# Mutating a nanobody against a nuclear transport factor 2 family protein

The target is a nuclear transport factor 2 family protein from Bacillota: MENKFEEKIKNRLHRAWEEWKPGYEDWIKWSDGLYAPDATIIAIGDEPQRFKDYQKSMKDQRDMFAMDMGAIENCVAEDKTVAISYKMYLTPNQTMGKLEAGKTITIKVTEFNTFAEIPGYDEPMVTRLELISNSL

The starting nanobody, numbered sequentially along its chain, is: EVQLVESGGGLVQAGGSLRLSCAASGSGGYTHKMGWYRQAPGKQRVVVASISSGGSTSYSNSVKGRFTISRDNAKNTVYLQMNSLKPEDTAVYYCWLALTVYLNYWGQGTQVTVSS

Predicted complex (target, then binder):
């Protein structure tokens, strides 16, 4: 509970959430500042994949939806890992079945972010992201 | 609405082959990441294979070398070629599609039964 590295990585994530921006180019800069160059992500339906490949995929997703990230609701750390929960708000820019253009849906998200100190960086960087989501 | 329709499941002897298909409709005209999960009786659902919009593939270790995922973007369809089938491959196989990293869709599943 008094682990200084745990508090450091919790604080890093809270600052990241304050700095998050919805635009794709701004989000790329934001994510480059948080995730290590060789970071991996485990997301819906997947084996681990390179975070840089995930970054490329986000352009299409941000073309389909306006995205807005809610505040961190829960935050717990153990060793090198921080688990957080928050809401993501997605607004389709075109109707896709029951998803109506312009009508926002809410997604509940839980993330596990594993941090490391990386030579050449002033702050701890995420090396592994596991993302779990469910629509409300 | 996004719909995923699986086909190609059935009963097969060990060592045999099956080809699963999954056709997607209503997903907005984009090429999406798609893949297959399976769930054996009494087990949790586990990943089998995925294919990115650009065609990059990923496989679980239990199926590497035996299963091949492919796609036909003109038909908006993903395939799973399953060779050298084992009784351990018996499961319900689910197609999935990621509309976003936060939002995915699942098919109803198709039963694959491999008898010894």
């Amino acid at each position: 509970m008094e682990n200084k590295f745990e508090e450091k990585i919790k604080n890093r994530l809270h600052r990241a959430w304050e700095e998050w921006k919805p635009g794709y180019e701004d989000w790329i800069k934001w994510s480059d500042g948080l995730y290590a160059p060789d970071a991996t992500i485990i997301a819906i339906g997947d084996e681990p994949q390179r975070f840089k490949d995930y970054q490329k995929s986000m352009k299409d997703q941000r073309d389909m939806f306006a995205m807005d990230m809610g505040a961190i609701e829960n935050c717990v750390a153990e060793d090198k890992t921080v688990a957080i929960s928050y809401k993501m708000y997605l607004t389709p820019n075109q109707t896709m079945g029951k998803l109506e253009a312009g009508k926002t849906i809410t997604i509940k998200v839980t993330e596990f972010n594993t941090f490391a100190e990386i030579p050449g960086y002033d702050e701890p960087m995420v090396t592994r992201l596991e993302l779990i989501s469910n629509s409300l | 609405e996004v719909q995923l329709v699986e086909s190609g499941g059935g009963l097969v002897q060990a060592g045999g082959s099956l080809r699963l298909s999954c056709a997607a409709s209503g997903s907005g005209g984009y090429t999406h990441k798609m893949g297959w999960y399976r769930q054996a009786p009494g087990k949790q659902r586990v990943v089998v294979a995925s294919i990115s919009s650009g065609g990059s593939t990923s496989y679980s270790n239990s199926v590497k070398g035996r299963f091949t995922i492919s796609r036909d973007n003109a038909k908006n369809t993903v395939y799973l070629q399953m060779n050298s089938l084992k009784p351990e491959d018996t499961a319900v196989y689910y197609c999935w599609l990621a509309l976003t990293v936060y939002l995915n869709y699942w098919g109803q599943g198709t039963q694959v039964t491999v008898s010894s």

All structures and binding effects here are computed rather than measured, so they may be mistaken.

## 1. G28T

Problem: The starting design is the first reference. Its G28, in CDR1, only grazes target Q94 and M96. What does G28T do?

Solution: The mutant scores level with the reference and is not kept. Threonine finds no lasting contact with the target, suggesting that this position contributes little.

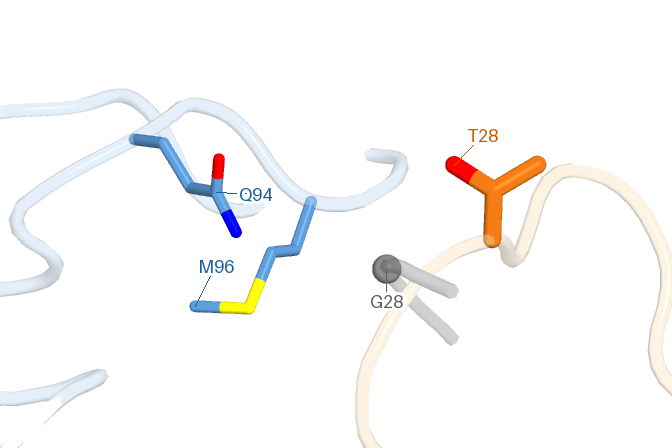
G28T near target Q94 and M96, with the old residue in gray, the new one in orange and target residues in blue. These views use one predicted model apiece and draw its polar contacts as dashes; some don't hold up in repeat predictions, and the text doesn't count them.

## 2. Y105R

Problem: Binder Y105, in CDR3, lightly brushes target L99. How does Y105R fare?

Solution: It is predicted to diminish binding, so tyrosine stays. The mutant cannot be placed reliably on the target, and the faint original contact does not explain the loss.

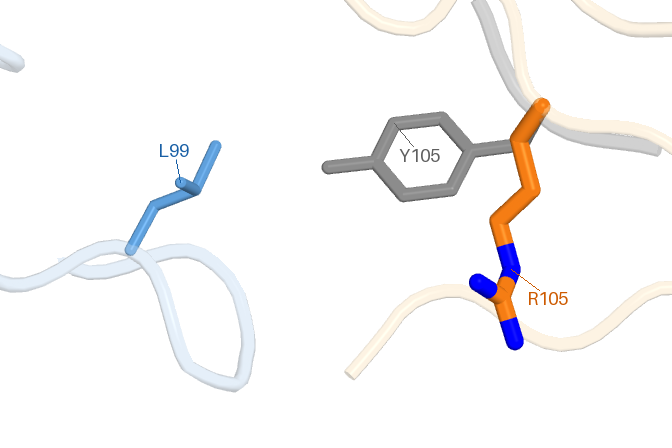
Y105R laid onto the reference pose, beside target L99.

## 3. Y102T

Problem: Binder Y102, in CDR3, lies against target M88, L90, I107, V109 and L131, and its backbone hydrogen-bonds to target S133. What follows from Y102T?

Solution: Predicted binding is about unchanged, and the reference stands. Threonine only skims target L90, I107, V109, S133 and N134, but the nanobody adopts a different pose. That rearrangement may compensate, so the ring could still matter in the original pose.

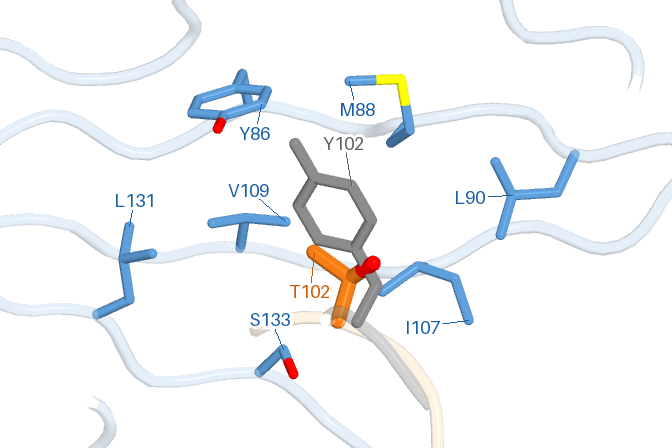
Y102T among target Y86, M88, L90, I107, V109, L131 and S133.

## 4. Y30W

Problem: Binder Y30, in CDR1, rests on M64 in a target helix. What is the effect of enlarging the ring with Y30W?

Solution: The two designs score alike, and Y30 is retained. Tryptophan merely grazes target D60. Elsewhere, gains such as binder V101 against target L131 may offset losses such as the hydrogen bond from binder K33 to target Q49.

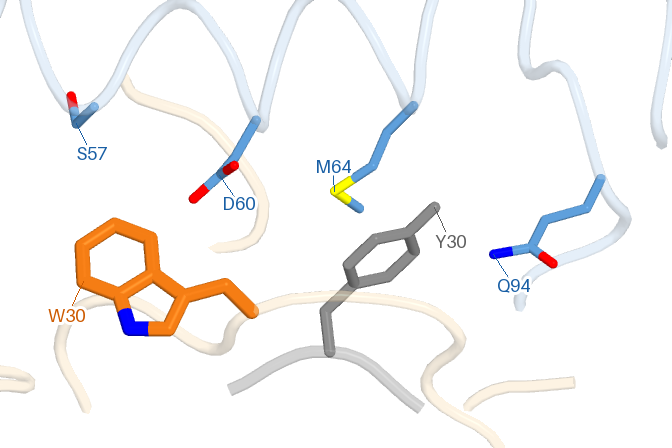
Y30W with target S57, D60, M64 and Q94.

## 5. M34A

Problem: Binder M34, in CDR1, has no stable contact with the target. Does M34A matter?

Solution: The mutant scores above the reference and replaces it. Alanine makes no stable contact either, but binder Y102 trades target I107 for M67, and binder N104 gains a hydrogen bond to target S133. The effect is probably indirect: this position usually faces a nanobody's core, where a smaller side chain could let the loops settle differently.

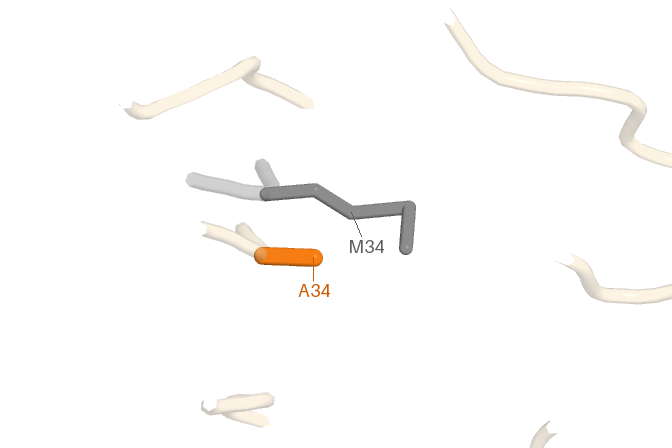
M34A, with no target residue close enough to be drawn.

## 6. Y30G

Problem: With A34 in place, binder Y30 still leans on target M64. What happens when Y30G removes the side chain?

Solution: This mutation is predicted to diminish binding and is dropped. Glycine hardly reaches M64, and the binder loses its Y102 contact with target M67 and hydrogen bonds to target Q49 and S133. Since tryptophan is tolerated, a bulky residue here may steady the loop in a way that flexible glycine cannot.

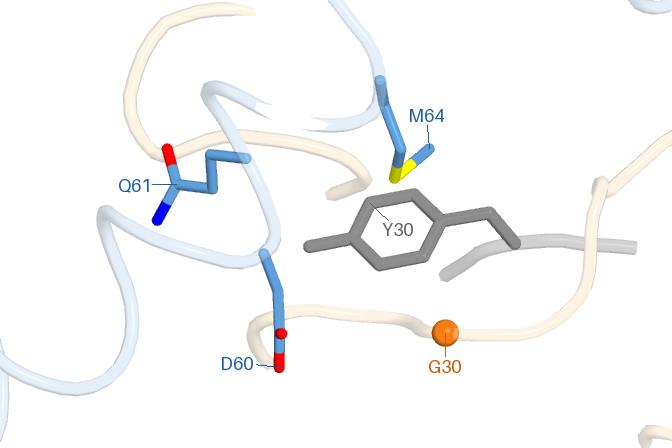
Y30G beside target D60, Q61 and M64.

## 7. L99N

Problem: Binder L99, in CDR3, sits against target F65. How does L99N, similar in size but polar, compare?

Solution: It scores far below the reference, so leucine remains. No dependable pose emerges. A likely reason is that an amide is costly to strip of water and makes a poor partner for the nonpolar ring of F65.

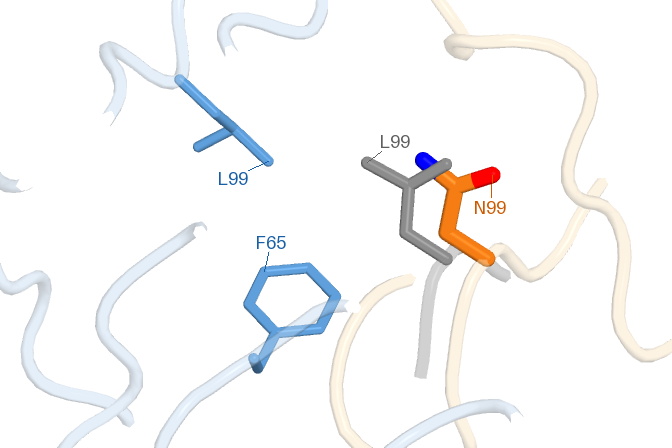
Binder mutation L99N with the target's F65 and L99.

## 8. T31W

Problem: Binder T31, in CDR1, makes no persistent target contact. What does the much larger side chain of T31W bring?

Solution: The mutation is predicted to boost binding and joins M34A in the reference. Tryptophan has no steady target partner itself. However, binder Y30 now reaches target F65, and framework Y37 packs against and hydrogen-bonds to target D46, while binder K33 loses its salt bridge to D46. The bulk may reshape CDR1 and adjust how the nanobody sits.

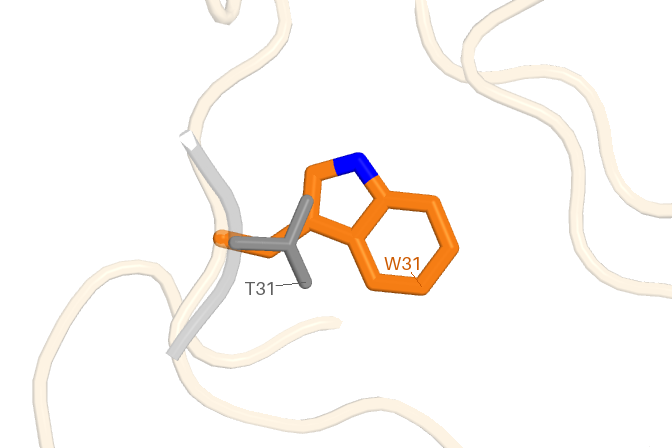
T31W, with no target residue near enough to show.

## 9. T100E

Problem: Binder T100, in CDR3, nestles against target F65 and M67. What is expected of T100E?

Solution: Predicted binding falls sharply, and threonine is kept. Glutamate contacts target Q61, F65 and L90, which puts a charge in largely nonpolar surroundings and probably carries a desolvation cost. Despite some new packing elsewhere, binder Y30 leaves target F65 and binder Y37 loses its hydrogen bond to target D46.

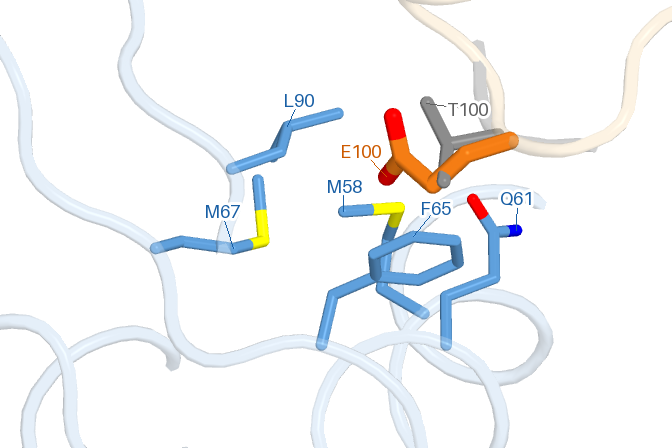
T100E among target M58, Q61, F65, M67 and L90.

## 10. S58V

Problem: Binder S58, in CDR2, touches E47 in a target loop. How does S58V score?

Solution: It is on a par with the reference, which stays in place. Valine touches the same glutamate, so the serine hydroxyl appears unnecessary and the added nonpolar surface seems to earn nothing.

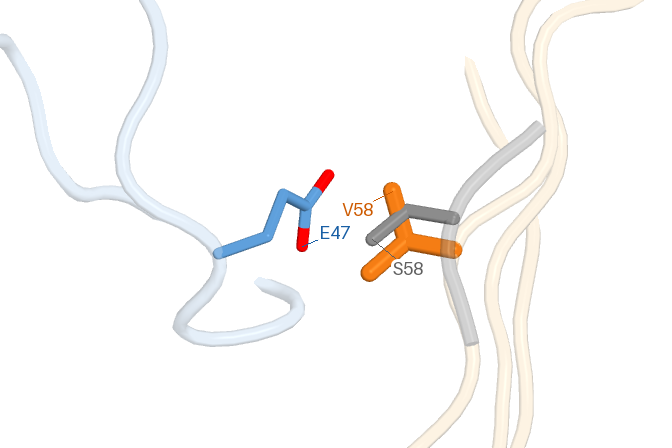
S58V next to target E47.

## 11. N104M

Problem: Binder N104, in CDR3, lies on target I44 and hydrogen-bonds to target S133 and, through its own backbone, S135. What does N104M change?

Solution: Predicted binding holds steady, and the mutation is not adopted. Methionine keeps the I44 contact but gives up those hydrogen bonds. Binder Y37 also loses bonds, while binder K33 and S50 gain polar links to target D46, so the changes may cancel.

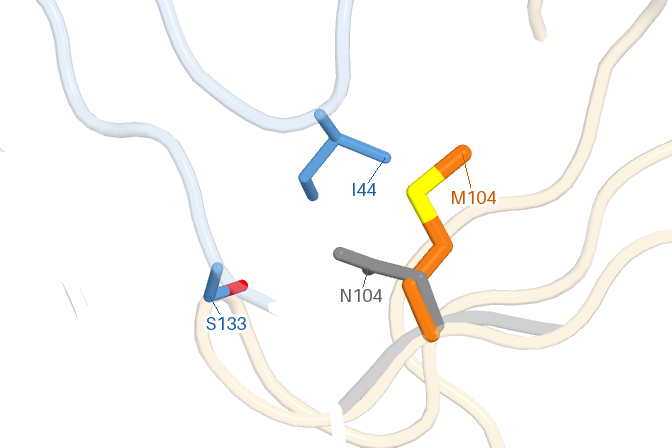
N104M with target I44 and S133.

## 12. Y102W

Problem: Binder Y102 now contacts M67, M88, L90, I107, V109 and L131 on the target's strands, with its backbone bonded to S133. How does Y102W perform?

Solution: The mutant scores below the reference and is set aside. Tryptophan keeps these contacts and adds packing against target M58 and S133, but binder Y30, S58 and T100 lose their respective contacts with target F65, E47 and M67. The larger ring may fit only by displacing other parts of the interface.

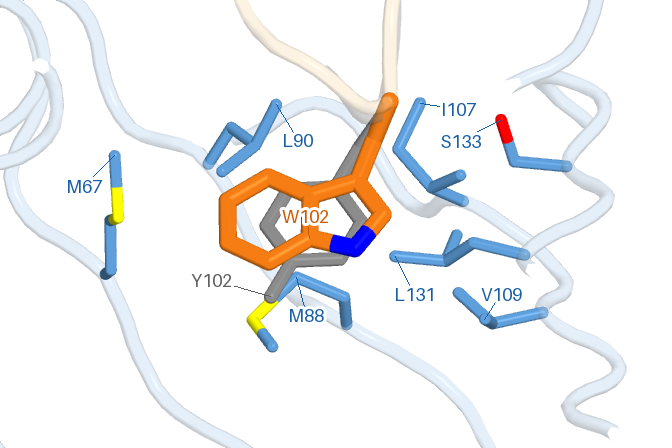
Y102W among target M67, M88, L90, I107, V109, L131 and S133.

## 13. K33S

Problem: In the reference, binder K33 of CDR1 forms a salt bridge with target E47. What results from K33S?

Solution: It is predicted to diminish binding greatly, so lysine stays. Serine makes no lasting target contact, and the hydrogen bonds from binder Y37 to target D46 and binder S50 to target E47 disappear too. The long, positive side chain probably anchors this acidic loop for its neighbors.

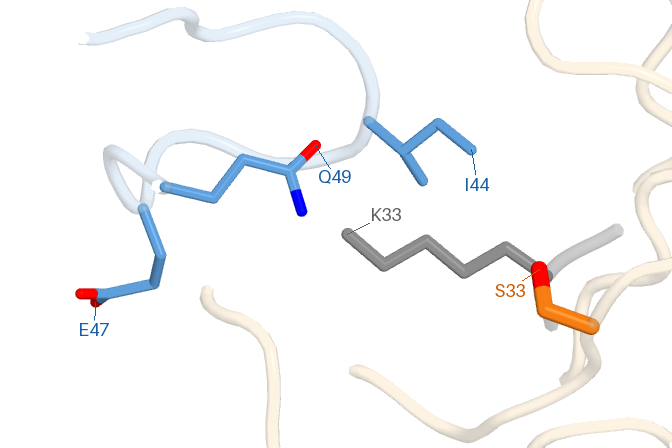
K33S with target I44, E47 and Q49.

## 14. W96F

Problem: Binder W96, at the base of CDR3, presses on target I44 and G45. What does the smaller ring of W96F do?

Solution: Scoring above the reference, this mutant takes its place and carries M34A and T31W along. Phenylalanine keeps only the I44 contact, but binder K33 gains a hydrogen bond to the I44 backbone, binder V47 meets target D46, and binder Y30 meets target D60. Less bulk may let the target loop sit more snugly.

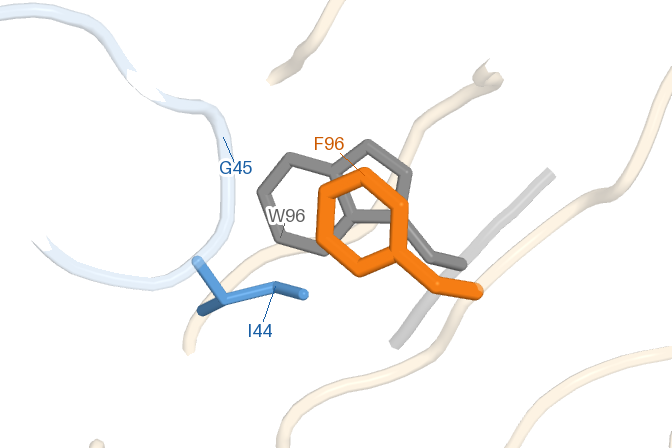
W96F beside target I44 and G45.

## 15. N104Y

Problem: Binder N104 still touches target I44 and hydrogen-bonds to target S133. Where does N104Y land?

Solution: It roughly ties with the reference and is not carried forward. Tyrosine contacts target I44 and S135 and forms hydrogen bonds with S133 and S135, while binder V101 loses its backbone bond to S133. Asparagine, methionine and tyrosine all reach I44, which may be enough here.

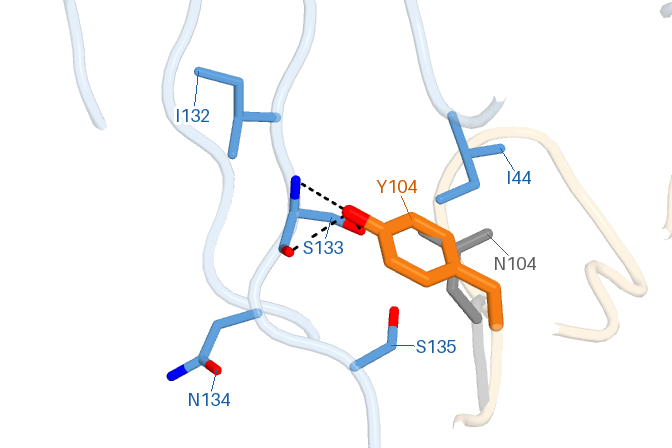
N104Y with target I44, I132, S133, N134 and S135.

## 16. Y105G

Problem: Binder Y105 makes only glancing contact with target L99. What is the consequence of Y105G?

Solution: The mutant falls far below the reference and is discarded. Glycine just brushes target S135. In CDR1, binder G26 loses its backbone bond to target K98, and binder Y30 loses its links to target Q61 and F65. Given that arginine also scores lower, the aromatic ring may support the binder's own loop arrangement.

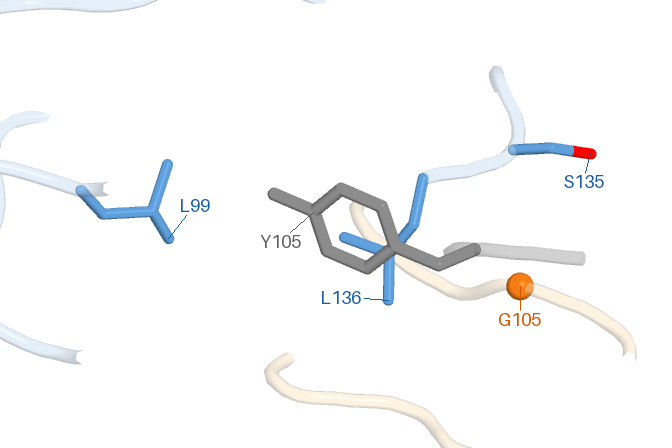
Y105G near target L99, S135 and L136.

## 17. Y102F

Problem: Binder Y102 remains against the nonpolar side chains of the target's strands, its backbone bonded to target S133. Does removing the hydroxyl with Y102F make a difference?

Solution: Predicted binding is essentially the same, and tyrosine is retained. Phenylalanine reproduces every contact, which suggests that the ring and backbone do the work in this pose.

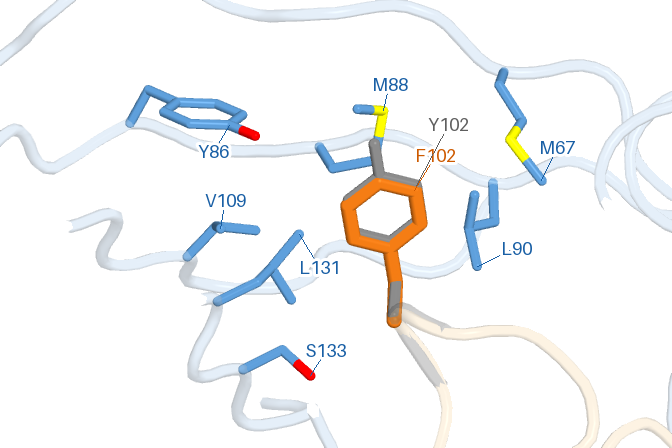
Y102F among target M67, Y86, M88, L90, V109, L131 and S133.

## 18. W31T

Problem: Binder W31 has no steady contact with the target. With F96 now present, what happens when W31T restores the original residue?

Solution: The reversal is predicted to diminish binding, so tryptophan stays. Threonine likewise lacks a target partner, and binder Y30 loses its hydrogen bond to the target Q61 backbone and its packing against target F65 and M96. This supports the inference that W31 helps position its neighbor.

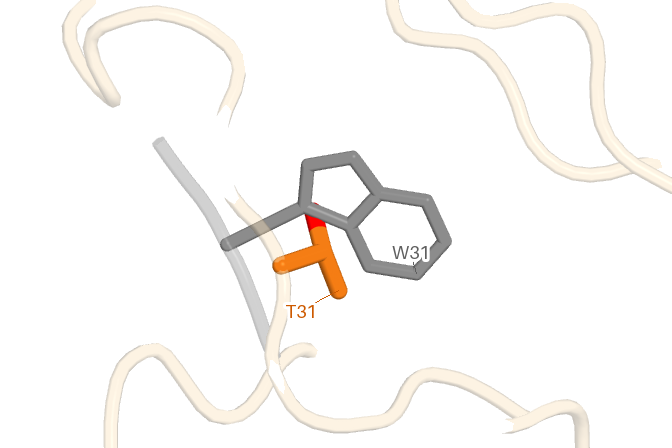
W31T, with no target residue within drawing range.

## What this target wants from a binder

The best design overall, T31W+M34A+W96F, scores far above the start and has a confidently predicted interface. Its sequence is: EVQLVESGGGLVQAGGSLRLSCAASGSGGYWHKAGWYRQAPGKQRVVVASISSGGSTSYSNSVKGRFTISRDNAKNTVYLQMNSLKPEDTAVYYCFLALTVYLNYWGQGTQVTVSS

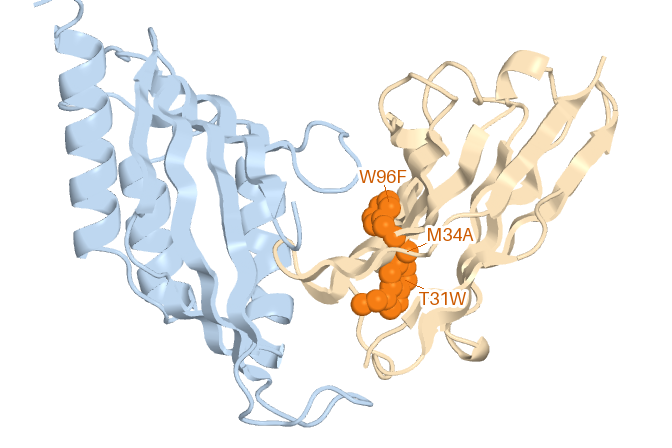
The final complex, with the target in pale blue, the binder in pale orange and the side chains that differ from the start as orange spheres.

The predictions favor an uncharged, largely nonpolar CDR3 stretch from L99 to L103, set against target F65, M67 and the neighboring strands. Binder position 99 suits leucine over an amide, and position 100 suits threonine over glutamate. In this pose, position 102 takes tyrosine or phenylalanine equally well, whereas tryptophan seems too large and threonine keeps pace in a different pose.

At the target loop from I44 to E47, the models favor a positive lysine at binder position 33 and phenylalanine over tryptophan at 96, with framework Y37 and V47 adding contacts. Binder positions 28, 58 and 104 tolerate the substitutions tried.

The predictions also favor residues that appear to support the binding loops: aromatics at binder positions 30 and 105, tryptophan at 31 and alanine at 34. They argue against glycine at 30 or 105, arginine at 105 and serine at 33, and against treating a residue as dispensable just because it makes little contact with the target.